The starting design is a 76-residue minibinder that rests its first and fourth helices against a largely helical patch of a BTB domain-containing protein from Rhizophagus.

Starting design: PPHLSEKRQAKFREILKQIKESASPKVAKIAEEILGMSLDDAYDKLKEALESDEDYSEADRDYFELIGVLIKRANQ

Target, possibly one domain of the full protein: MESKFWPELMNGLEQLFEKKENYDVIIQAGEEPNVQEIYAHSIILCCQSNYFRSNLREKKDGKFIFKKSNIPPKILENIIRQFISK

From helix 4, binder Leu66, Val69 and Leu70 cover a surface that includes target Tyr51, Ile79 and Phe83, flanked by polar contacts from binder Asp62 and Arg73. Helix 1 runs along the target from Ile75 to Lys86. All structures and binding outcomes here are computational estimates, and none has been measured. Each step makes substitutions in the running best, initially the starting design, and is compared with it.

## Step 1: Positions 4, 18 and 73

Q: Binder Leu4 touches target Lys86, Gln18 meets target Ile75 and Asn78, and Arg73 hydrogen-bonds to the target backbone at Phe83 and Ser85. What do p.Leu4Ile, p.Gln18Arg and p.Arg73His do together?

A: Predicted binding is far weaker, and the variant cannot be placed reliably. Histidine may be too short to replace arginine's hydrogen bonds, though any of the substitutions could be responsible.

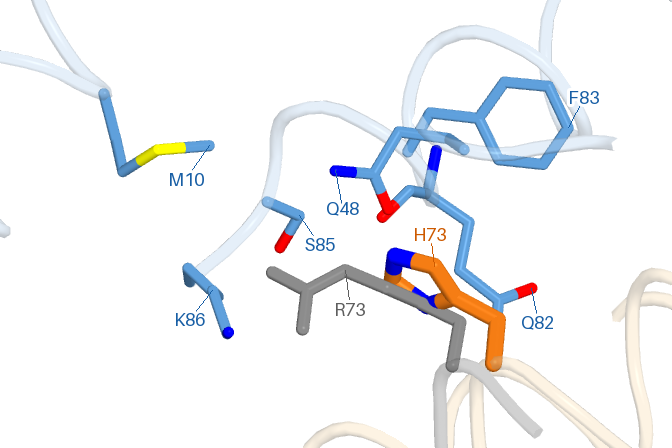
The p.Arg73His site, with the old side chain gray, the new one orange, and target Met10, Gln48, Gln82, Phe83, Ser85 and Lys86 blue. These views use one predicted model apiece and draw its polar contacts as dashes; only those that persist from model to model count as bonds in the text.

## Step 2: Position 65

Q: Binder Glu65 lies against target Tyr51. How does an aromatic neighbor, p.Glu65Tyr, fare?

A: It ranks worse. The tyrosine still touches target Tyr51, and binder Ser22 settles against target Pro72. The contacts do not explain the decline, but losing the negative charge might.

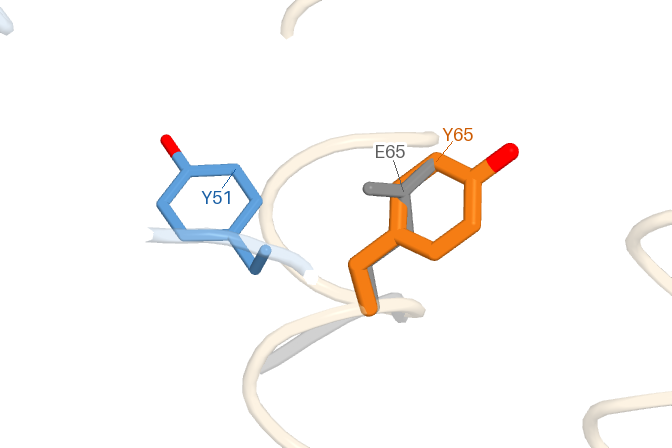
The p.Glu65Tyr substitution beside target Tyr51.

## Step 3: Position 22

Q: Binder Ser22 only grazes target Pro72 and Ile75. What happens when p.Ser22Ala removes its hydroxyl?

A: The substitution is predicted to be neutral and is not kept. Alanine rests against target Pro72, a nonpolar contact apparently too small to matter alone.

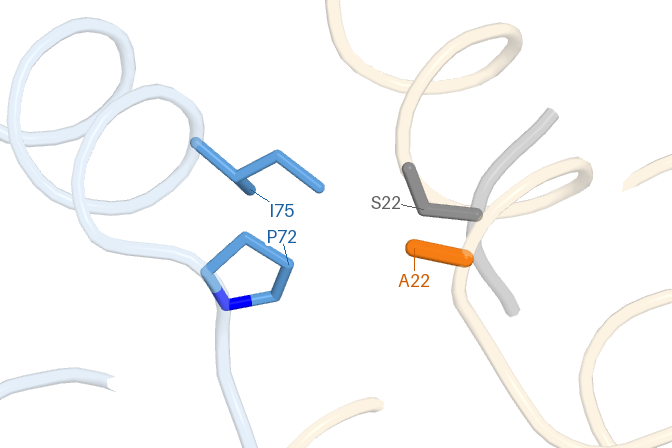
The p.Ser22Ala substitution near target Pro72 and Ile75.

## Step 4: Positions 65, 70 and 76

Q: Binder Glu65 touches target Tyr51, Leu70 sits on target Ile79 and Gln82, and Gln76 brushes target Gln48. What comes of p.Glu65Arg, p.Leu70Tyr and p.Gln76Asp?

A: They are expected to hurt greatly, and no dependable bound arrangement emerges. The charge reversal or the bulky ring could be at fault, but their effects cannot be separated.

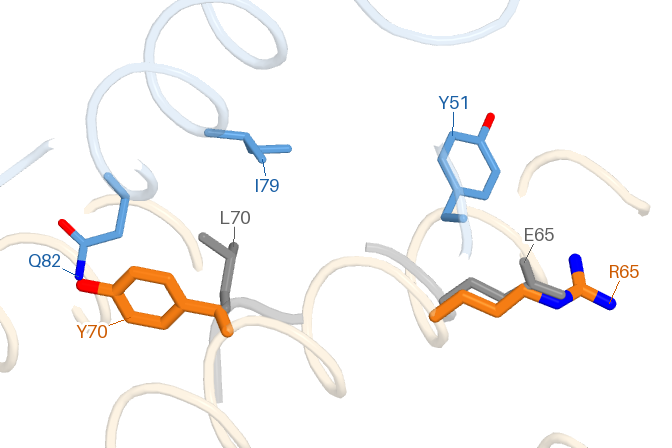
The p.Leu70Tyr and p.Glu65Arg substitutions overlaid on the earlier pose, with target Tyr51, Ile79 and Gln82.

## Step 5: Position 2

Q: Binder Pro2, at the start of helix 1, has no lasting contact with the target. Does p.Pro2Asn matter?

A: Predicted binding is essentially unchanged, and the running best stays. Asparagine also fails to engage the target, which probably explains the indifference.

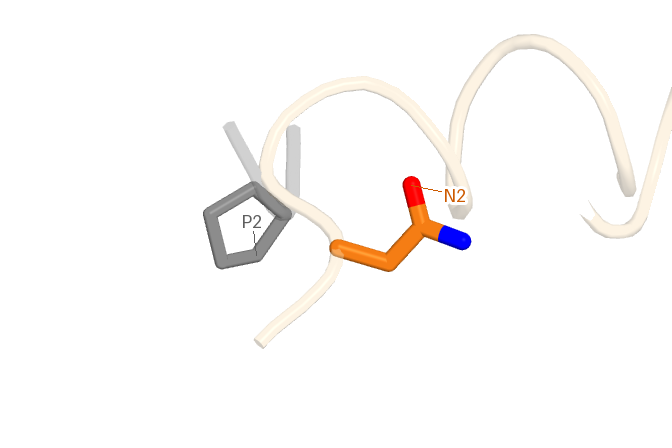
The p.Pro2Asn site, with no target residue close enough to draw.

## Step 6: Positions 8, 66 and 73

Q: Binder Arg8 meets target Gln82 and Lys86, Leu66 covers target Tyr51 and Ile79, and Arg73 bonds to the target backbone. How do p.Arg8Met, p.Leu66Ala and p.Arg73Leu fare?

A: The variant ranks far worse, with no trustworthy placement. Shrinking a central hydrophobic side chain while removing arginine's hydrogen-bond donors plausibly weakens several parts of the interface at once.

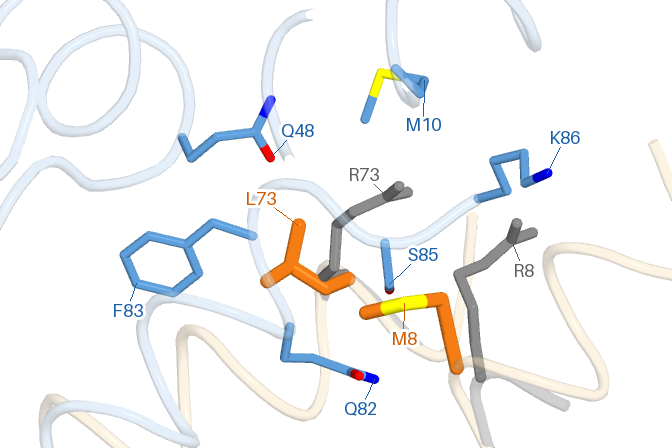
The p.Arg73Leu and p.Arg8Met substitutions overlaid on the earlier pose, near target Gln82, Phe83, Ser85 and Lys86.

## Step 7: Position 70

Q: Binder Leu70 presses against target Ile79 and Gln82. What does a polar side chain of similar size, p.Leu70Gln, do here?

A: It is predicted to diminish binding. Glutamine keeps target Ile79 but loses Gln82, and despite new contacts elsewhere, binder Arg73 drops its bond to the target Phe83 backbone. An amide likely suits the nonpolar isoleucine less well than leucine does.

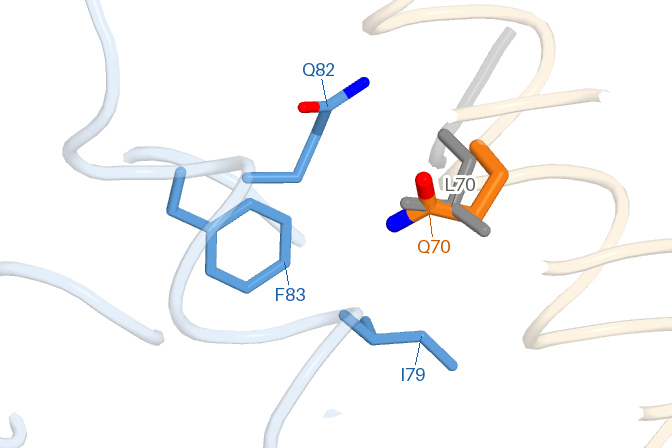
The p.Leu70Gln substitution among target Ile79, Gln82 and Phe83.

## Step 8: Positions 11, 22 and 35

Q: Binder Lys11 skims target Gln82, Ser22 grazes target Pro72 and Ile75, and Leu35 in helix 2 has no regular target partner. What follows from p.Lys11Arg, p.Ser22Ala and p.Leu35Ile?

A: Predicted binding is stronger, and all three enter the running best. Binder Arg11 hydrogen-bonds to target Gln82 and the backbone of target Lys86, while binder Ala22 touches target Pro72 and binder Ile35 stays uninvolved. Binder Ile15 loses target Gln82, and binder Arg73 its bond to target Phe83. Arginine's branched, donor-rich tip is a plausible explanation, given the alanine's earlier neutrality, but it is never tested alone.

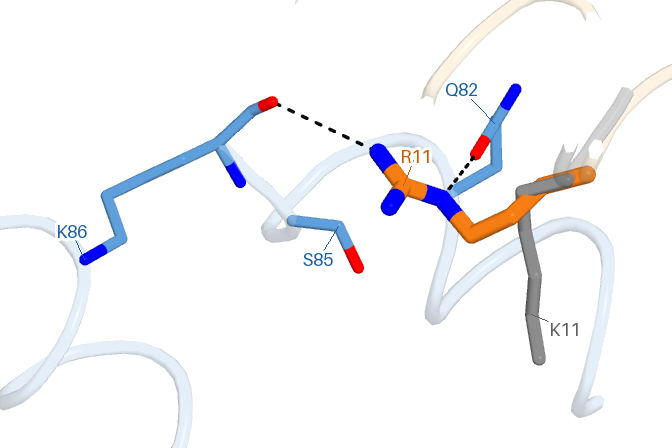
The p.Lys11Arg substitution with target Gln82, Ser85 and Lys86.

## Step 9: Position 65

Q: Binder Glu65 still leans on target Tyr51. How does p.Glu65Tyr behave in the new running best?

A: Here it is predicted to be strongly deleterious. Contact with target Tyr51 persists, again suggesting that glutamate supplies something beyond packing.

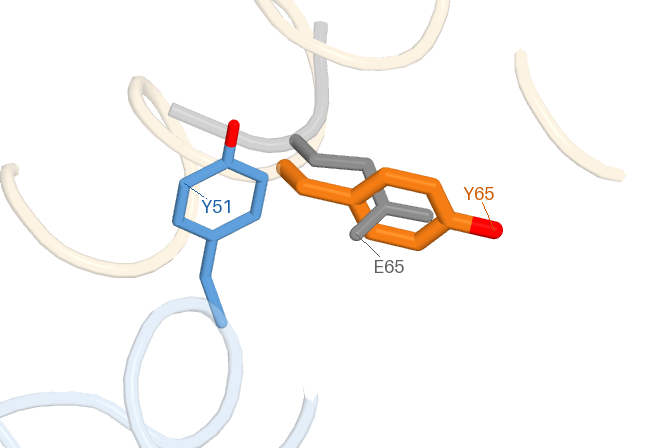
Target Tyr51 next to the p.Glu65Tyr substitution.

## Step 10: Positions 8, 11 and 65

Q: Binder Arg8 and Arg11 both engage target Gln82 and Lys86, while binder Glu65 touches target Tyr51. What is the effect of p.Arg8Lys, p.Arg11Glu and p.Glu65Asp?

A: The combination ranks far worse. Binder Lys8 loses target Lys86, the new glutamate trades arginine's bonds for one to target Ser85, and the aspartate keeps target Tyr51. Binder Arg73 also loses its bond to target Ser85. Negative charge may be unwelcome near the target's terminal backbone oxygens, although no substitution is isolated.

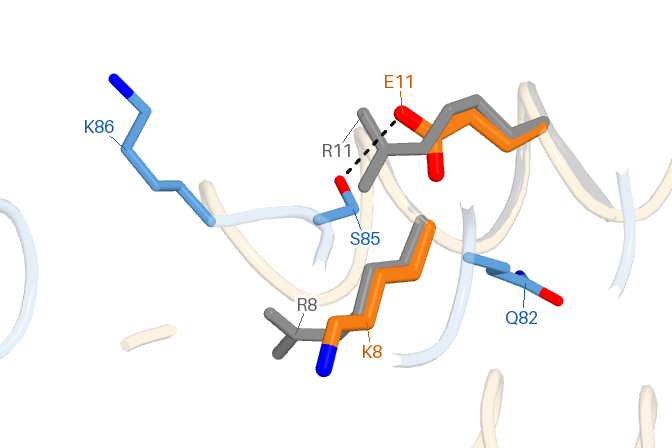
The p.Arg8Lys and p.Arg11Glu substitutions near target Gln82, Ser85 and Lys86.

## Step 11: Position 62

Q: Binder Asp62 forms a salt bridge with target Lys68 and a hydrogen bond with target Asn70. How does the large ring of p.Asp62Trp compare?

A: Predicted binding is weaker. Tryptophan spreads over target Tyr51, Phe52 and Lys68, but the polar links vanish and binder Leu66 loses target Tyr51. The added packing apparently cannot repay the loss of a matched charge pair.

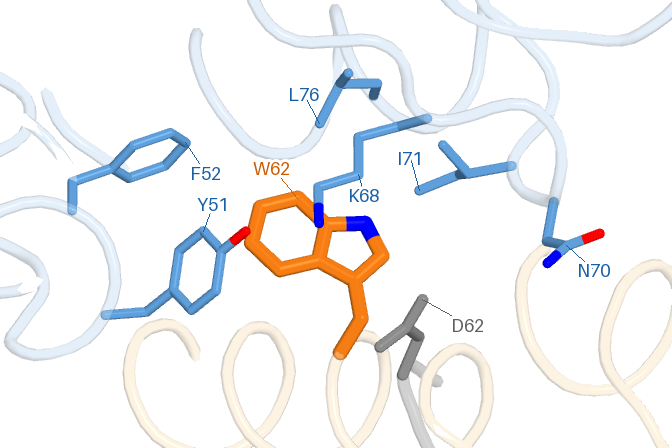
The p.Asp62Trp substitution with target Tyr51, Phe52, Lys68 and Asn70.

## Step 12: Position 66

Q: Binder Leu66 nestles among target Tyr51, Ile71 and Ile79. What does p.Leu66Lys do?

A: It is predicted to diminish binding sharply, and the binder's position becomes uncertain. Burying a charged amine among hydrophobic side chains probably strips away its water with little compensation.

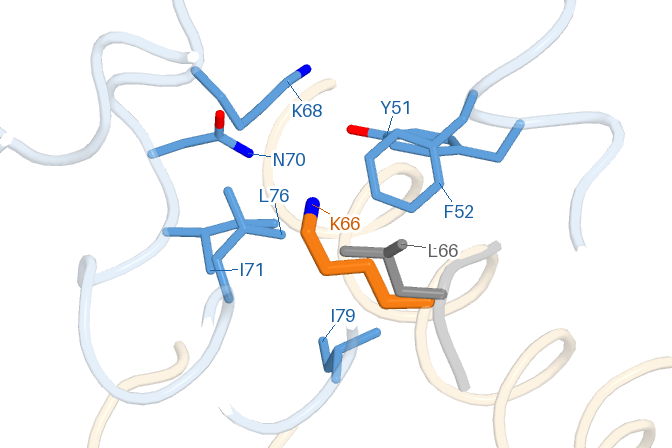
The p.Leu66Lys substitution overlaid on the earlier pose, amid target Tyr51, Phe52, Ile71, Leu76 and Ile79.

## Step 13: Positions 4, 59 and 69

Q: Binder Leu4 touches target Lys86, Ala59 meets target Asn70, and Val69 rests on target Ser49 and Phe83. Where do p.Leu4Met, p.Ala59Val and p.Val69Tyr lead?

A: Together they are expected to hurt. Methionine and valine keep the old partners, while tyrosine leaves target Ser49 to touch Asn50, Tyr51 and Phe83. Binder Ala22 loses target Pro72. The ring may nudge the binder out of place, though the other substitutions could contribute.

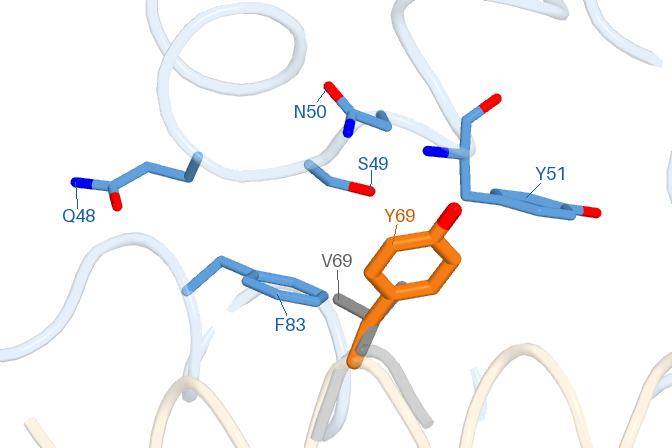
The p.Val69Tyr substitution with target Gln48, Ser49, Asn50, Tyr51 and Phe83.

## Step 14: Position 18

Q: Binder Gln18 lies along target Ile75 and hydrogen-bonds to target Asn78. What happens with p.Gln18Met?

A: Predicted binding is much weaker. Methionine touches target Lys74 and Ile75 but loses the hydrogen bond, and binder Arg11 releases the target Lys86 backbone. Glutamine's amide may help hold helix 1 in register.

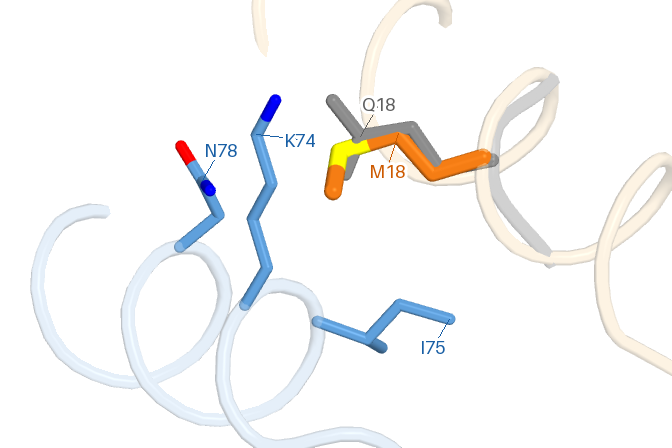
The p.Gln18Met substitution beside target Lys74, Ile75 and Asn78.

## Step 15: Positions 15, 62 and 63

Q: Binder Ile15 covers target Asn78 and Ile79, Asp62 pairs with target Lys68 and Asn70, and Tyr63 touches target Ile71. How do p.Ile15Asp, p.Asp62Leu and p.Tyr63Ile rank?

A: They rank far worse, and no convincing complex is modelled. Putting a charge against target Ile79 and removing the salt bridge could both be costly, but their shares are unknown.

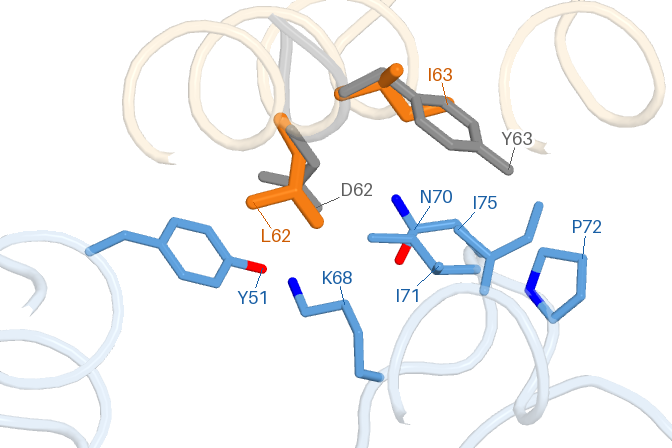
The p.Asp62Leu and p.Tyr63Ile substitutions overlaid on the earlier pose, near target Tyr51, Lys68, Asn70 and Ile71.

## Step 16: Position 65

Q: Binder Glu65 sits against target Tyr51. How does a flexible, uncharged replacement, p.Glu65Met, perform?

A: It is expected to hurt considerably. Methionine retains target Tyr51, and binder Asp62 adds packing against target Lys68, so the contacts offer no explanation. As with tyrosine, the missing charge is a possible cause.

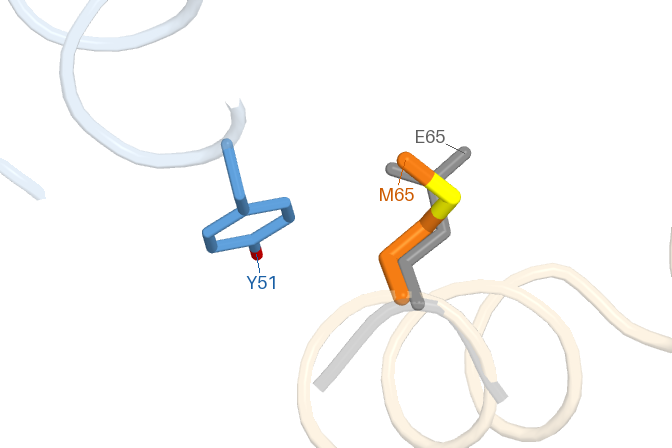
The p.Glu65Met substitution alongside target Tyr51.

## Step 17: Position 69

Q: Binder Val69 contacts target Ser49 and Phe83. What does trimming it with p.Val69Ala do?

A: It is predicted to boost binding and joins the running best. Alanine keeps the same partners, binder Asp62 gains packing against target Tyr51 and Lys68, and binder Arg73 recovers its bond to the target Phe83 backbone. A smaller side chain may let helix 4 seat more closely, which also fits the poorer ranking of the tyrosine-containing variant in step 13.

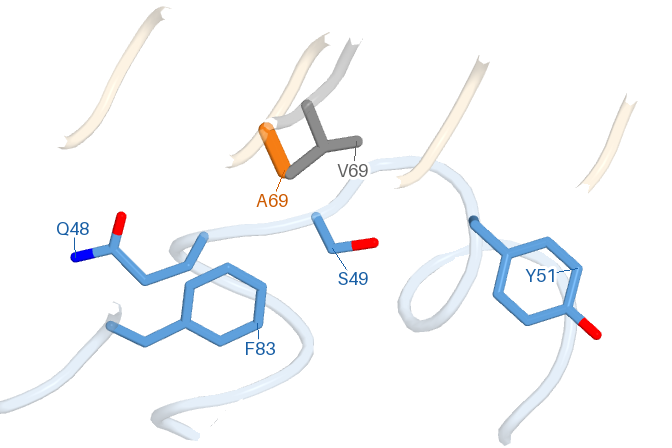
The p.Val69Ala substitution with target Gln48, Ser49, Tyr51 and Phe83.

## Step 18: Positions 8, 15 and 18

Q: Binder Arg8 meets target Gln82 and Lys86, Ile15 covers target Asn78, Ile79 and Gln82, and Gln18 engages target Ile75 and Asn78. What results from p.Arg8Thr, p.Ile15Ser and p.Gln18Trp?

A: The set is predicted to be highly deleterious. Threonine makes no stable contact, serine only brushes target Gln82, and tryptophan covers target Ile75 and Asn78 without the hydrogen bond. Helix 1 probably loosens through some combination of these losses.

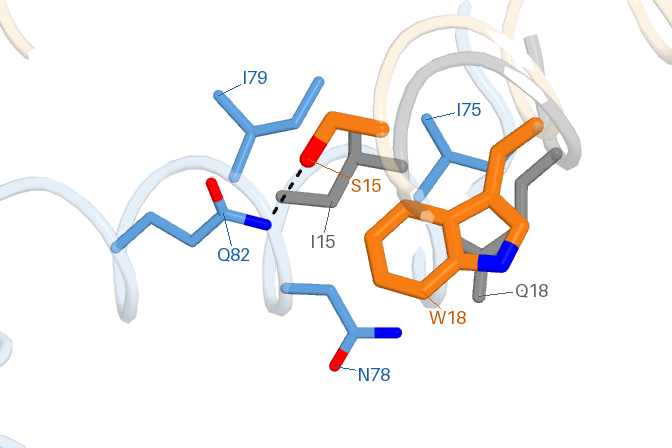
The p.Gln18Trp and p.Ile15Ser substitutions with target Ile75, Asn78, Ile79 and Gln82.

## Step 19: Position 8

Q: Binder Arg8 makes a backbone hydrogen bond with target Gln82 and leans on target Lys86. What does p.Arg8Leu change?

A: The variant ranks worse. The backbone bond survives, but leucine loses target Lys86, and binder Arg11 switches from that residue's backbone to target Ser85. Arginine's reach may be what matters, since lysine and threonine here also lose target Lys86.

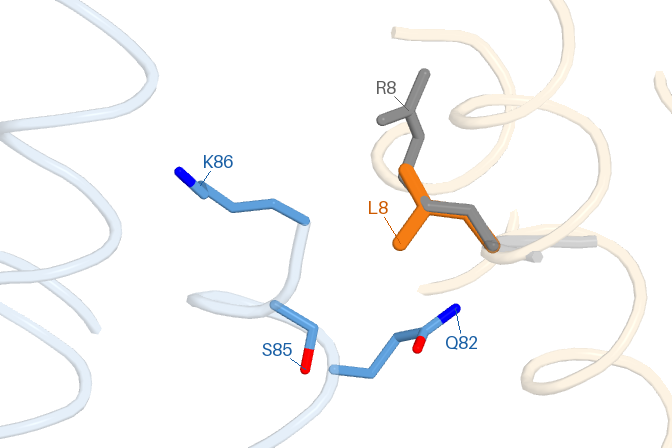
The p.Arg8Leu substitution near target Gln82, Ser85 and Lys86.

## The final design

The overall best comes from step 17 and carries p.Lys11Arg, p.Ser22Ala, p.Leu35Ile and p.Val69Ala. It ranks far better than the start, with a confidently predicted interface.

Final sequence: PPHLSEKRQARFREILKQIKEAASPKVAKIAEEIIGMSLDDAYDKLKEALESDEDYSEADRDYFELIGALIKRANQ

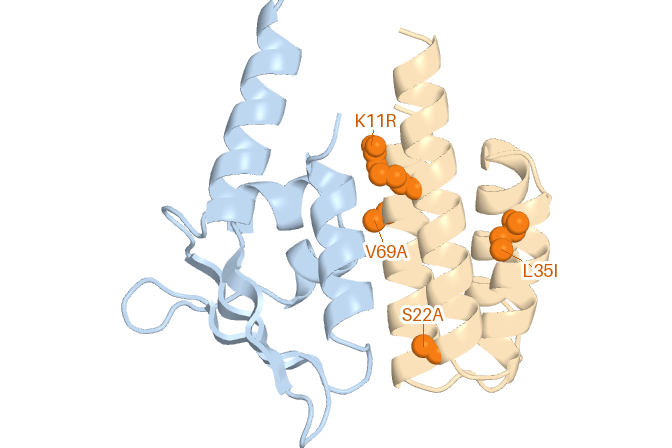
The whole final complex, with the target pale blue, the binder pale orange and side chains that differ from the start as orange spheres.

## What this target wants

On helix 4, the predictions favor a hydrophobic center with polar ends. Binder Leu66 and Leu70 cover target Ile79, and a small alanine at binder position 69 fits against target Ser49 and Phe83. At one end, binder Asp62 pairs with target Lys68 and Asn70. At the other, binder Arg73 bonds to the target backbone, though it is only ever replaced alongside other residues. Glutamate is favored at binder position 65, for reasons the contacts leave unclear.

On helix 1, the predictions favor long arginines at positions 8 and 11 for the target's C-terminal end, a hydrophobic residue at 15, and a glutamine at 18 that can bond to target Asn78. The evidence for 11 and 15 comes from combined substitutions.

The predictions argue against putting charged or polar groups in the hydrophobic center, adding bulk at binder position 69, removing the acid at 65, or trading the polar bonds at 18 and 62 for extra nonpolar surface.